Q: What is the target?

A: The sporulation protein YabP from Eubacteriales, or possibly one domain of it.

Q: Its sequence is MEDRIMKNHKISLFNRGSGSISGVREVISFDLNEIILDTEQGLLMIHGEDLHVTRLTVEKGEVEIEGVVDSFVYSDSGPGKGEKGGIMRRLFR

The starting binder, a nanobody, is QVQLVESGGGLVQAGDSLRLSCAASGLDLSNALIGWFRQAPGREREFVASILWAYGRKYGTDSVKGRFAISRDNAKNTMYLQMNSLKPEDTAVYYCAARRRARRSSTPAYWGQGTQVTVSS

In silico complex, binder last:
Amino acid sequence: MEDRIMKNHKISLFNRGSGSISGVREVISFDLNEIILDTEQGLLMIHGEDLHVTRLTVEKGEVEIEGVVDSFVYSDSGPGKGEKGGIMRRLFR
Amino acid sequence: QVQLVESGGGLVQAGDSLRLSCAASGLDLSNALIGWFRQAPGREREFVASILWAYGRKYGTDSVKGRFAISRDNAKNTMYLQMNSLKPEDTAVYYCAARRRARRSSTPAYWGQGTQVTVSS
Repeated sequence: MEDRIMKNHKISLFNRGSGSISGVREVISFDLNEIILDTEQGLLMIHGEDLHVTRLTVEKGEVEIEGVVDSFVYSDSGPGKGEKGGIMRRLFR
Repeated sequence: QVQLVESGGGLVQAGDSLRLSCAASGLDLSNALIGWFRQAPGREREFVASILWAYGRKYGTDSVKGRFAISRDNAKNTMYLQMNSLKPEDTAVYYCAARRRARRSSTPAYWGQGTQVTVSS
């Protein structure tokens, strides 16, 4: 039986420059201005400058980032809900 | 040069099944998010399903949940959309689209030419 325990999703941001995100299921997309994460609480869009994923611990669901962070934006419903197309349409424009 | 070629569309009856294919070339699929969109006449193009190729993580819209399934075949560089229990409202041109997961800047996604699916009642 494949039981999935929902992990807590947390964001810690120090001086807008060093970030730690937990509850991450996948890193969908990344570049210097944007990181998109599939999290336990939905798709998370991180905007900024000089963004880098500095550590990814997939089994723990943890991601560390560095750069200058401008925003964190969630676009979708909570956990277990299907994608309504907003972020996906944006990602494929 | 990236090319995405859809196939498998056609005219079917409500309740039927159909499998769409999207053959991809010129793109490193190990670094790709690839998916299906559809556009019915007079409507905006809408997201159907996508797959993060390297990891197999799948995303899909609620309106087709449980009826459509996305999959991939690495050996053939081909993505599929299995469409079951088709309804007249599924009538649309279905487009394959792809983009790089890791990229230097925001660049447009690649799009196929589309394949028509028509579901009669």

Where do they meet?

A: Across several target strands and a helix near its C-terminus. Numbering runs sequentially along each chain, without an antibody scheme. Every structure and binding outcome here is computed, not measured.

Q: With the binder mutations Leu33→Met, Arg57→Ser and Arg101→Leu, would it hold the target more firmly?

A: Yes, in the model. Met33 in CDR1 keeps target Leu91 and Phe92 and adds Met88. Ser57 in CDR2 removes a like charge beside target Arg25, hydrogen-bonding to it and to Asp38, formerly a salt-bridge partner. Leu101 in CDR3 gives up backbone hydrogen bonds but lies against target Glu26 and Ile28. Their contributions cannot be separated; together they become the parent sequence.

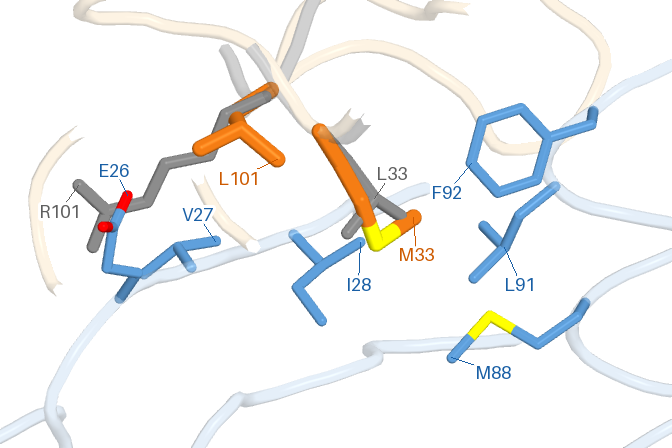
Leu33→Met and Arg101→Leu near target Ile28 and Met88, with old side chains gray, new ones orange and target residues blue. Here and below, any dashes link polar atoms that lie close in one sampled model; the description keeps to bonds found in a majority of the models.

Q: Do Arg104→Pro and Ser105→Ile weaken or strengthen binding?

A: They strengthen predicted binding, and both carry forward. Position 104 only grazes the target either way. Ile105 trades a hydrogen bond to target Asp31 for packing against Arg90, whose long side chain may suit a hydrophobic neighbor.

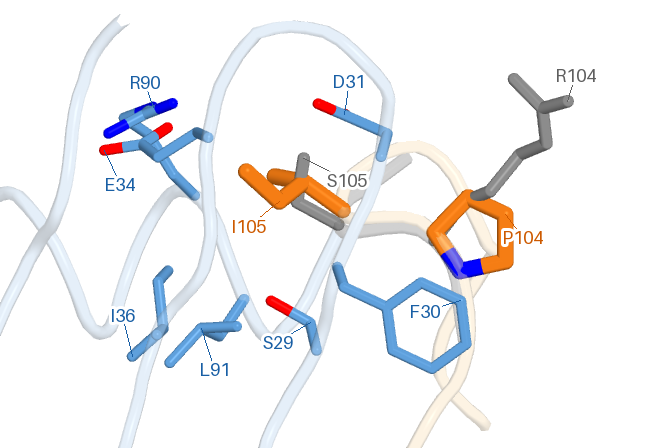
Arg104→Pro and Ser105→Ile near target Asp31 and Arg90.

Q: Would a candidate with Leu52→Ile and Pro104→Arg bind weaker than the parent sequence, or stronger?

A: Probably neither; the predictions are roughly equal, so nothing is adopted. Ile52 keeps leucine's contacts with target Glu26, Ile28 and Asp38, while Arg104 touches Asp31. Restoring arginine at little apparent cost suggests that Ile105 drove the previous gain.

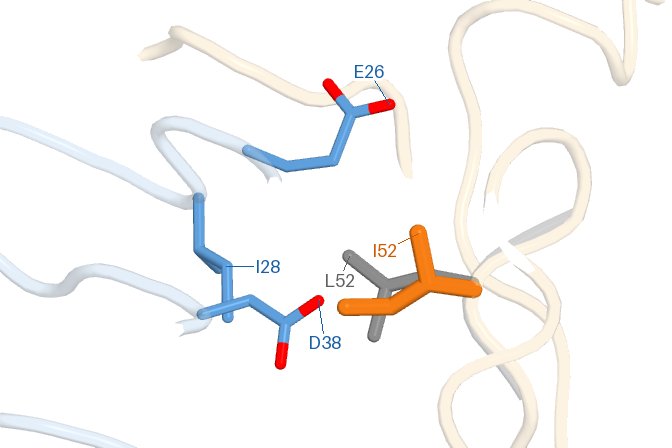
Leu52→Ile beside target Glu26, Ile28 and Asp38.

Q: How do Ala97→Tyr and Ala109→Asp change affinity?

A: Predicted affinity falls sharply, and no reliable pose emerges. Both alanines rest against target Phe92, where a bulky ring or a charge may fit poorly.

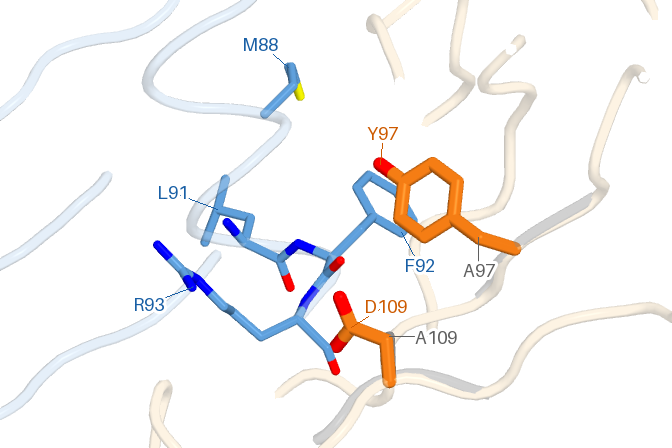
Ala97→Tyr and Ala109→Asp on the parent pose, around target Phe92.

Q: With Ser57→Thr, Tyr59→Glu and Pro104→Ile, would the binder hold more firmly?

A: No, far less firmly by prediction, with no dependable placement. Tyr59 hydrogen-bonds to target Asp38 and the Leu43 backbone while packing against Met88. Glutamate would replace that ring with a negative charge beside Asp38, a plausible cause.

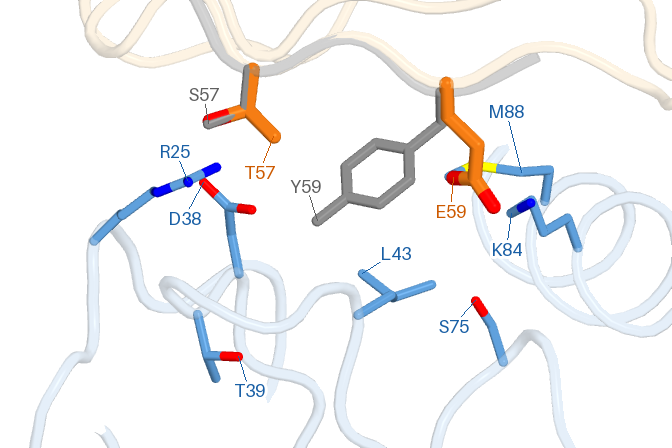
Ser57→Thr and Tyr59→Glu on the parent pose, near target Arg25 and Asp38.

Q: Do Ala97→Asp and Arg100→Asn weaken or strengthen binding?

A: They greatly weaken predicted binding, leaving the pose uncertain. Arg100 only brushes target Ile28, so the likelier problem is burying aspartate against target Phe92.

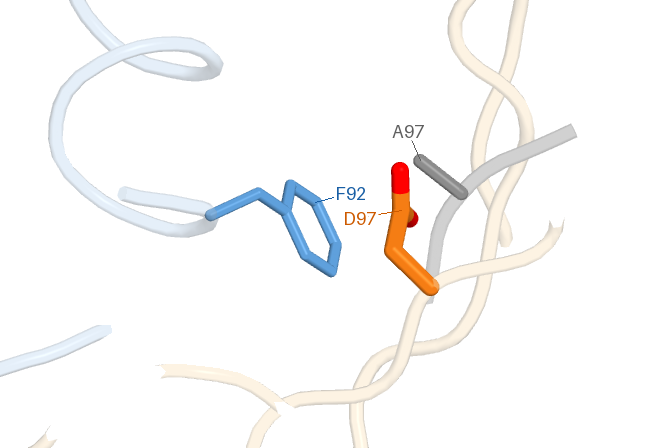
Ala97→Asp beside target Phe92.

Q: Would Leu101→Phe with Pro104→Ile bind weaker or stronger?

A: Much weaker, the model suggests, and it finds no convincing complex. Leu101 sits against target Ile28, where a ring may be too large, though the peripheral Ile104 could also contribute.

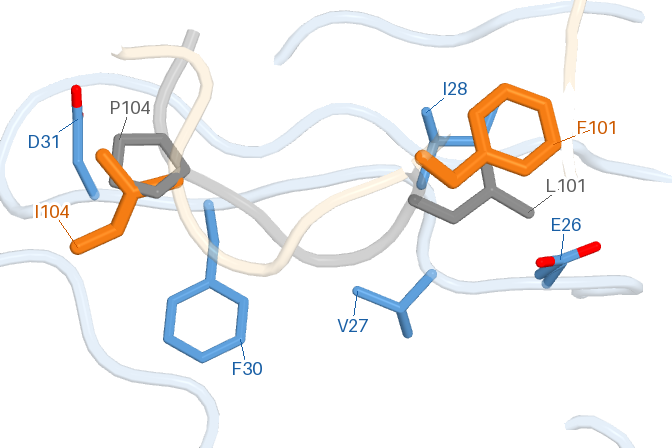
Leu101→Phe and Pro104→Ile near target Ile28 and Asp31.

Q: How do Tyr59→Leu, Arg103→Ile and Pro104→Tyr change affinity?

A: They lower predicted affinity greatly, and the binder shifts. Leu59 touches target Ile28, Lys84 and Met88 but cannot make tyrosine's hydrogen bonds. Position 103 loses its backbone bond to target Phe30. New contacts from Tyr104 to target Leu32 and Asn33 evidently do not compensate.

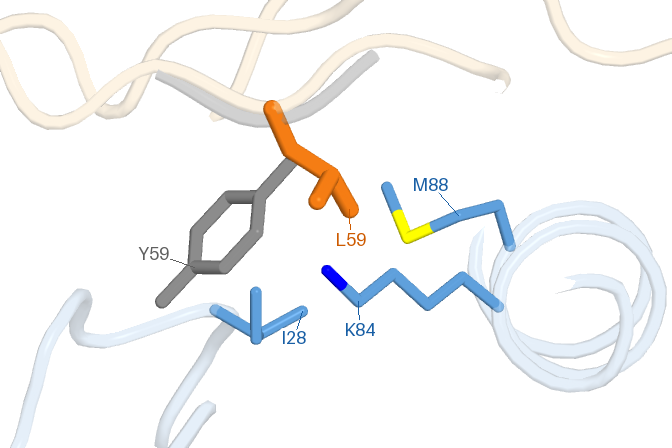
Tyr59→Leu near target Ile28, Lys84 and Met88, with the old binder overlaid on the new pose.

Q: With Leu52→Phe, Tyr59→Trp and Ala97→Asn, would the hold be firmer?

A: No, it is predicted to be far looser, without a trustworthy pose. Larger rings may crowd the surface around target Asp38, tryptophan lacks tyrosine's hydroxyl, and asparagine puts a polar group against target Phe92.

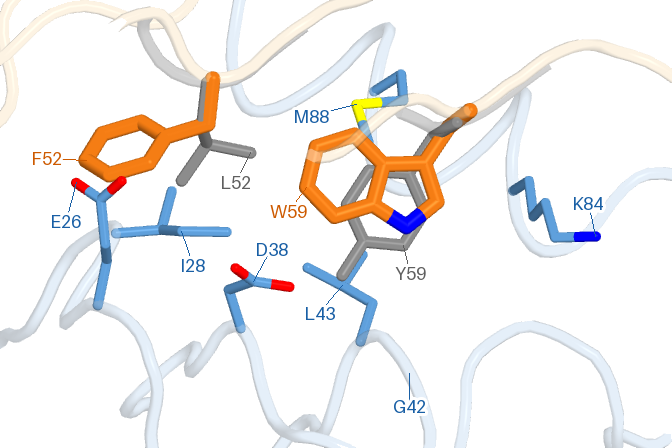
Leu52→Phe and Tyr59→Trp on the parent pose, near target Ile28, Asp38 and Leu43.

Q: Do Tyr59→Leu, Leu101→Val and Thr107→Ile weaken or strengthen binding?

A: They weaken modelled binding severely. Leu59 retains only target Met88, Val101 exchanges target Ile28 for Glu26, and Ile107 finds no lasting partner. Both Leu59 candidates suggest that hydrophobicity alone cannot replace tyrosine.

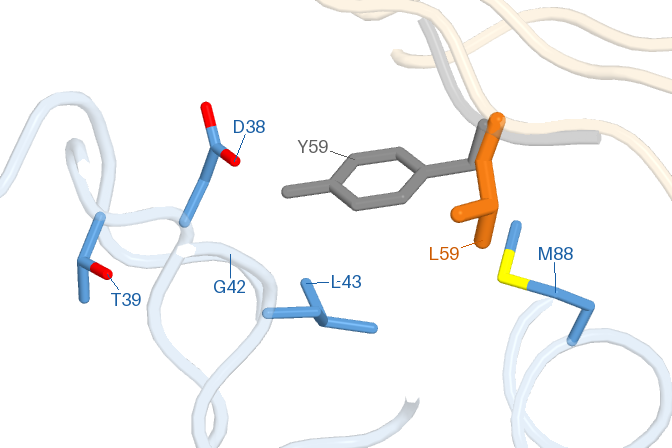
Tyr59→Leu near target Asp38, Leu43 and Met88.

Q: Would Ile34→Leu, Tyr55→Thr and Ala97→Leu bind weaker or stronger?

A: Roughly equally in the model, so the parent sequence stands. Position 34 remains marginal. Thr55 keeps target Glu26 but loses Arg4, Arg25 and a hydrogen bond to Glu40, apparently cheaply. Leu97 still meets target Phe92, suggesting that this position accepts a larger side chain if it is aliphatic.

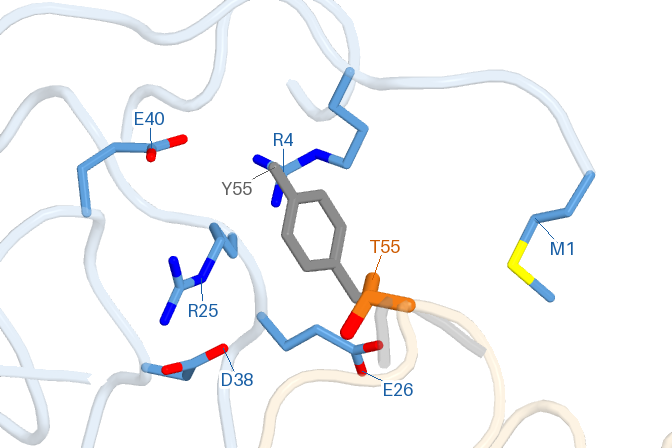
Tyr55→Thr near target Arg25, Glu26 and Glu40.

Q: How do Leu52→Phe, Ala98→Val and Arg103→Ile change affinity?

A: Computed affinity drops steeply. Phe52 keeps leucine's partners, and position 98 stays barely in reach of target Phe92. Ile103 again lacks the backbone bond to target Phe30, perhaps because a branched side chain reshapes the loop.

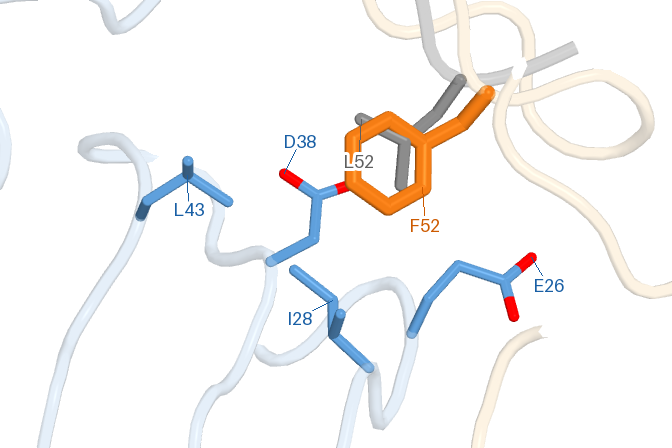
Leu52→Phe beside target Glu26, Ile28 and Asp38.

Q: With Met33→Trp, Ile105→Tyr and Ala109→Glu, would the binder grip more firmly?

A: No, the predicted grip is far weaker and the placement unresolved. The original residues all contact the target's Met88 to Phe92 stretch, which may not accommodate two large rings and a charge.

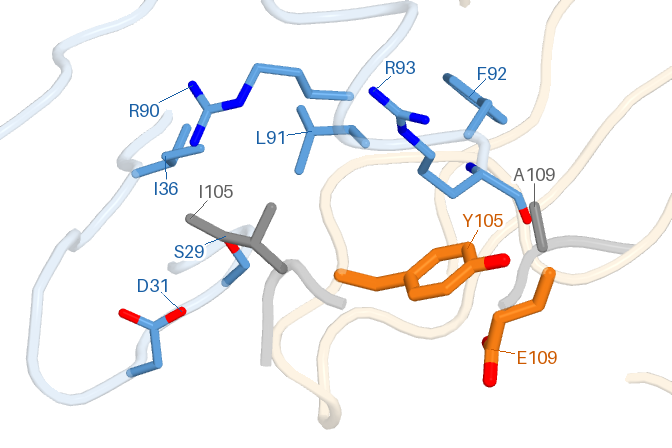
Ile105→Tyr and Ala109→Glu on the parent pose, near target Arg90 and Phe92.

Q: Do Leu52→Ile and Leu101→Phe weaken or strengthen binding?

A: They weaken it greatly in the prediction. Ile52 loses target Glu26, which Phe101 now touches alongside Ile28. CDR3 gives up hydrogen bonds to the target's Ile28 and Phe30 backbone and gains others at Ser29. Since Ile52 is tolerated in an earlier candidate, Phe101 is the likelier cause.

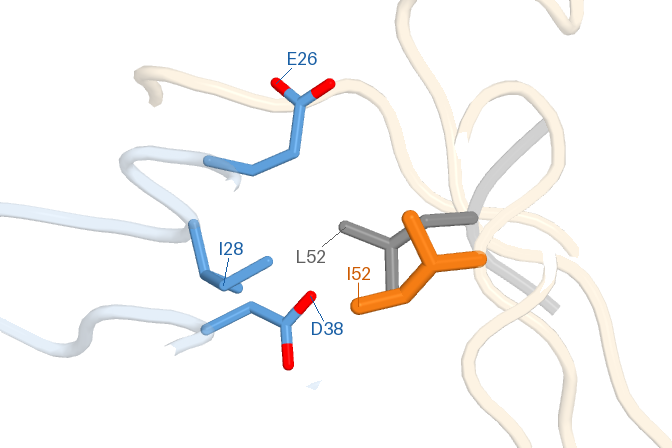
Leu52→Ile near target Glu26, Ile28 and Asp38.

Q: Would Leu52→Arg, Arg99→Tyr and Arg100→Thr bind weaker or stronger?

A: Far weaker, according to the model. Arg52 forms a salt bridge with target Glu26 but abandons Ile28 and Asp38. Tyr99 packs against target Ile28, Leu91 and Phe92 yet loses arginine's hydrogen bonds to the Ile28 and Leu91 backbone. Thr100 has no stable contact.

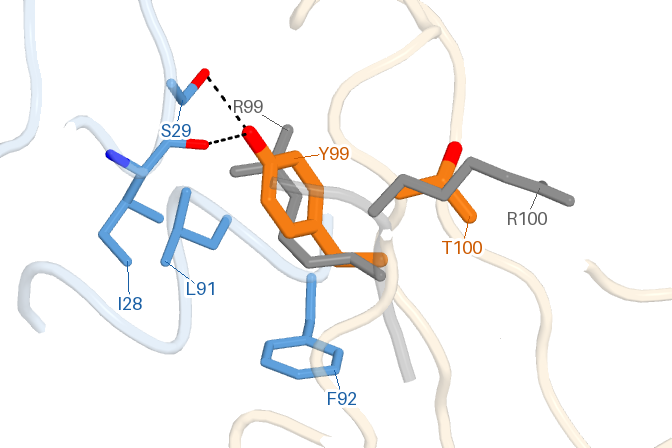
Arg99→Tyr and Arg100→Thr near target Ile28, Leu91 and Phe92.

Q: How do Leu52→Tyr, Arg103→His and Pro104→Leu change affinity?

A: Expected affinity falls a long way, with no credible pose. Tyr52 may crowd target Ile28, or the CDR3 mutations may disturb the backbone pairing with target Phe30.

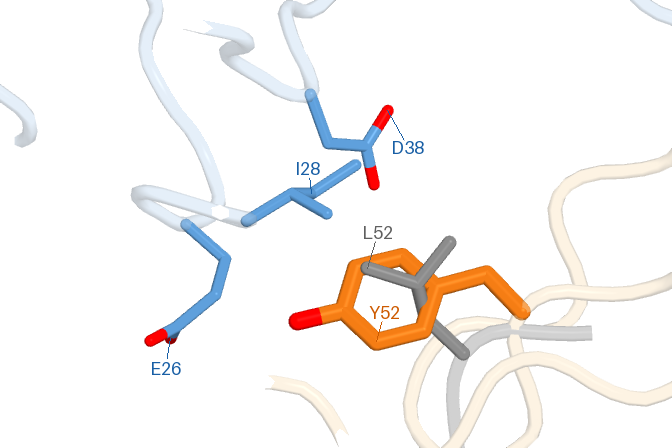
Leu52→Tyr beside target Glu26, Ile28 and Asp38.

Q: With Ser57→Phe and Pro108→Arg, would the binder hold more firmly?

A: No, much less firmly in the model. Phe57 leans on target Arg25 but forfeits serine's hydrogen bonds to Arg25 and Asp38. Position 108 only skims target Arg93 either way, so the loss at 57 seems more important.

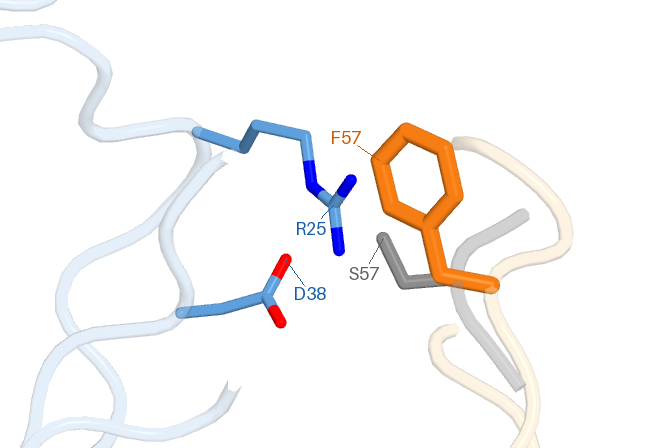
Ser57→Phe beside target Arg25 and Asp38.

Q: Do Ala54→Arg and Ala102→Gln weaken or strengthen binding?

A: They strengthen predicted binding and join the parent sequence. Ala54 hardly reaches target Glu26, whereas arginine forms a salt bridge with it. Gln102 keeps the backbone bond to target Ile28 and loses the one to Val27, but packs against Val27 and Phe30. Either mutation could be responsible.

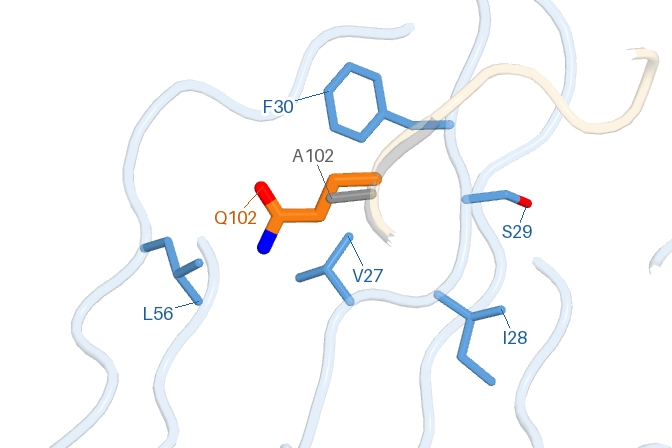
Ala102→Gln near target Val27, Ile28 and Phe30.

Q: Would Ser57→Asp with Arg99→Gly bind weaker or stronger?

A: Much weaker by prediction, with no settled pose. Asp57 would bring a like charge toward target Asp38, while glycine removes Arg99's hydrogen bond to the target's Leu91 backbone and its packing against Leu91 and Phe92.

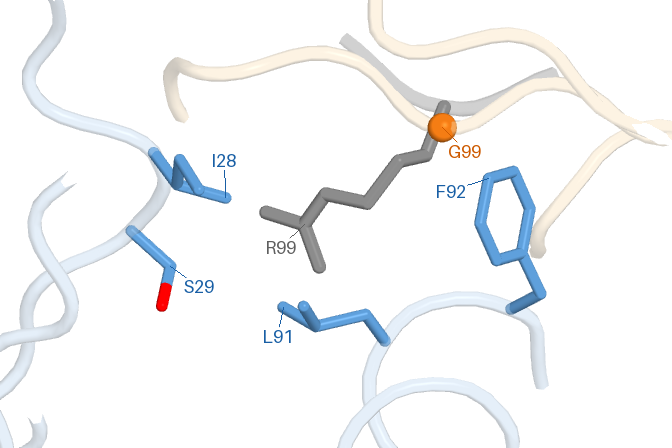
Arg99→Gly on the parent pose, near target Leu91 and Phe92.

Q: Which design comes out best overall?

A: The one carrying Leu33→Met, Ala54→Arg, Arg57→Ser, Arg101→Leu, Ala102→Gln, Arg104→Pro and Ser105→Ile. It has a confidently modelled interface and is predicted to bind far better than the start.

Its sequence is QVQLVESGGGLVQAGDSLRLSCAASGLDLSNAMIGWFRQAPGREREFVASILWRYGSKYGTDSVKGRFAISRDNAKNTMYLQMNSLKPEDTAVYYCAARRLQRPISTPAYWGQGTQVTVSS

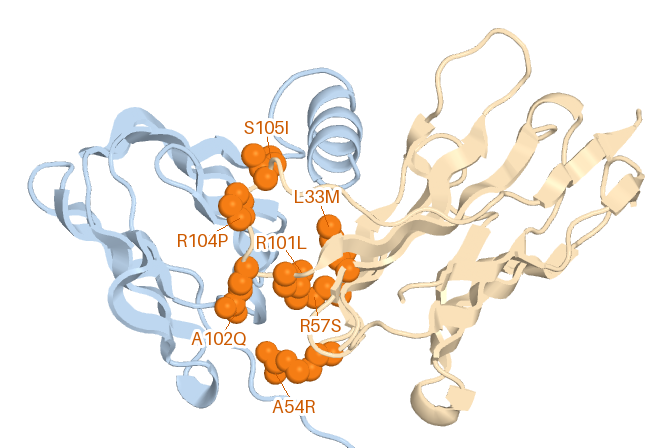
The final complex, with the target pale blue, the binder pale orange and the mutated side chains as orange spheres.

Q: What does this target want from a binder?

A: The predictions favor a nonpolar cradle for target Met88, Leu91 and Phe92, built from binder Met33, Phe37, Phe47, Ala97, Ala109 and Trp111. Arg99 adds packing and a hydrogen bond there, and Ile105 covers target Arg90 and Leu91.

On the strands, they favor medium aliphatic side chains at binder 52 and 101 against target Ile28, with Ser57 and Tyr59 hydrogen-bonding to target Asp38. Binder Gln102 and Arg103 pair with the target's backbone, and Arg54 complements target Glu26. Binder positions 55 and 104 seem more forgiving.

The predictions disfavor rings at binder 52, 57 and 101, polar or acidic residues at 97 and 109, and replacing Tyr59, Arg99 or Arg103. Because mutations always come in groups, these individual preferences remain inferences.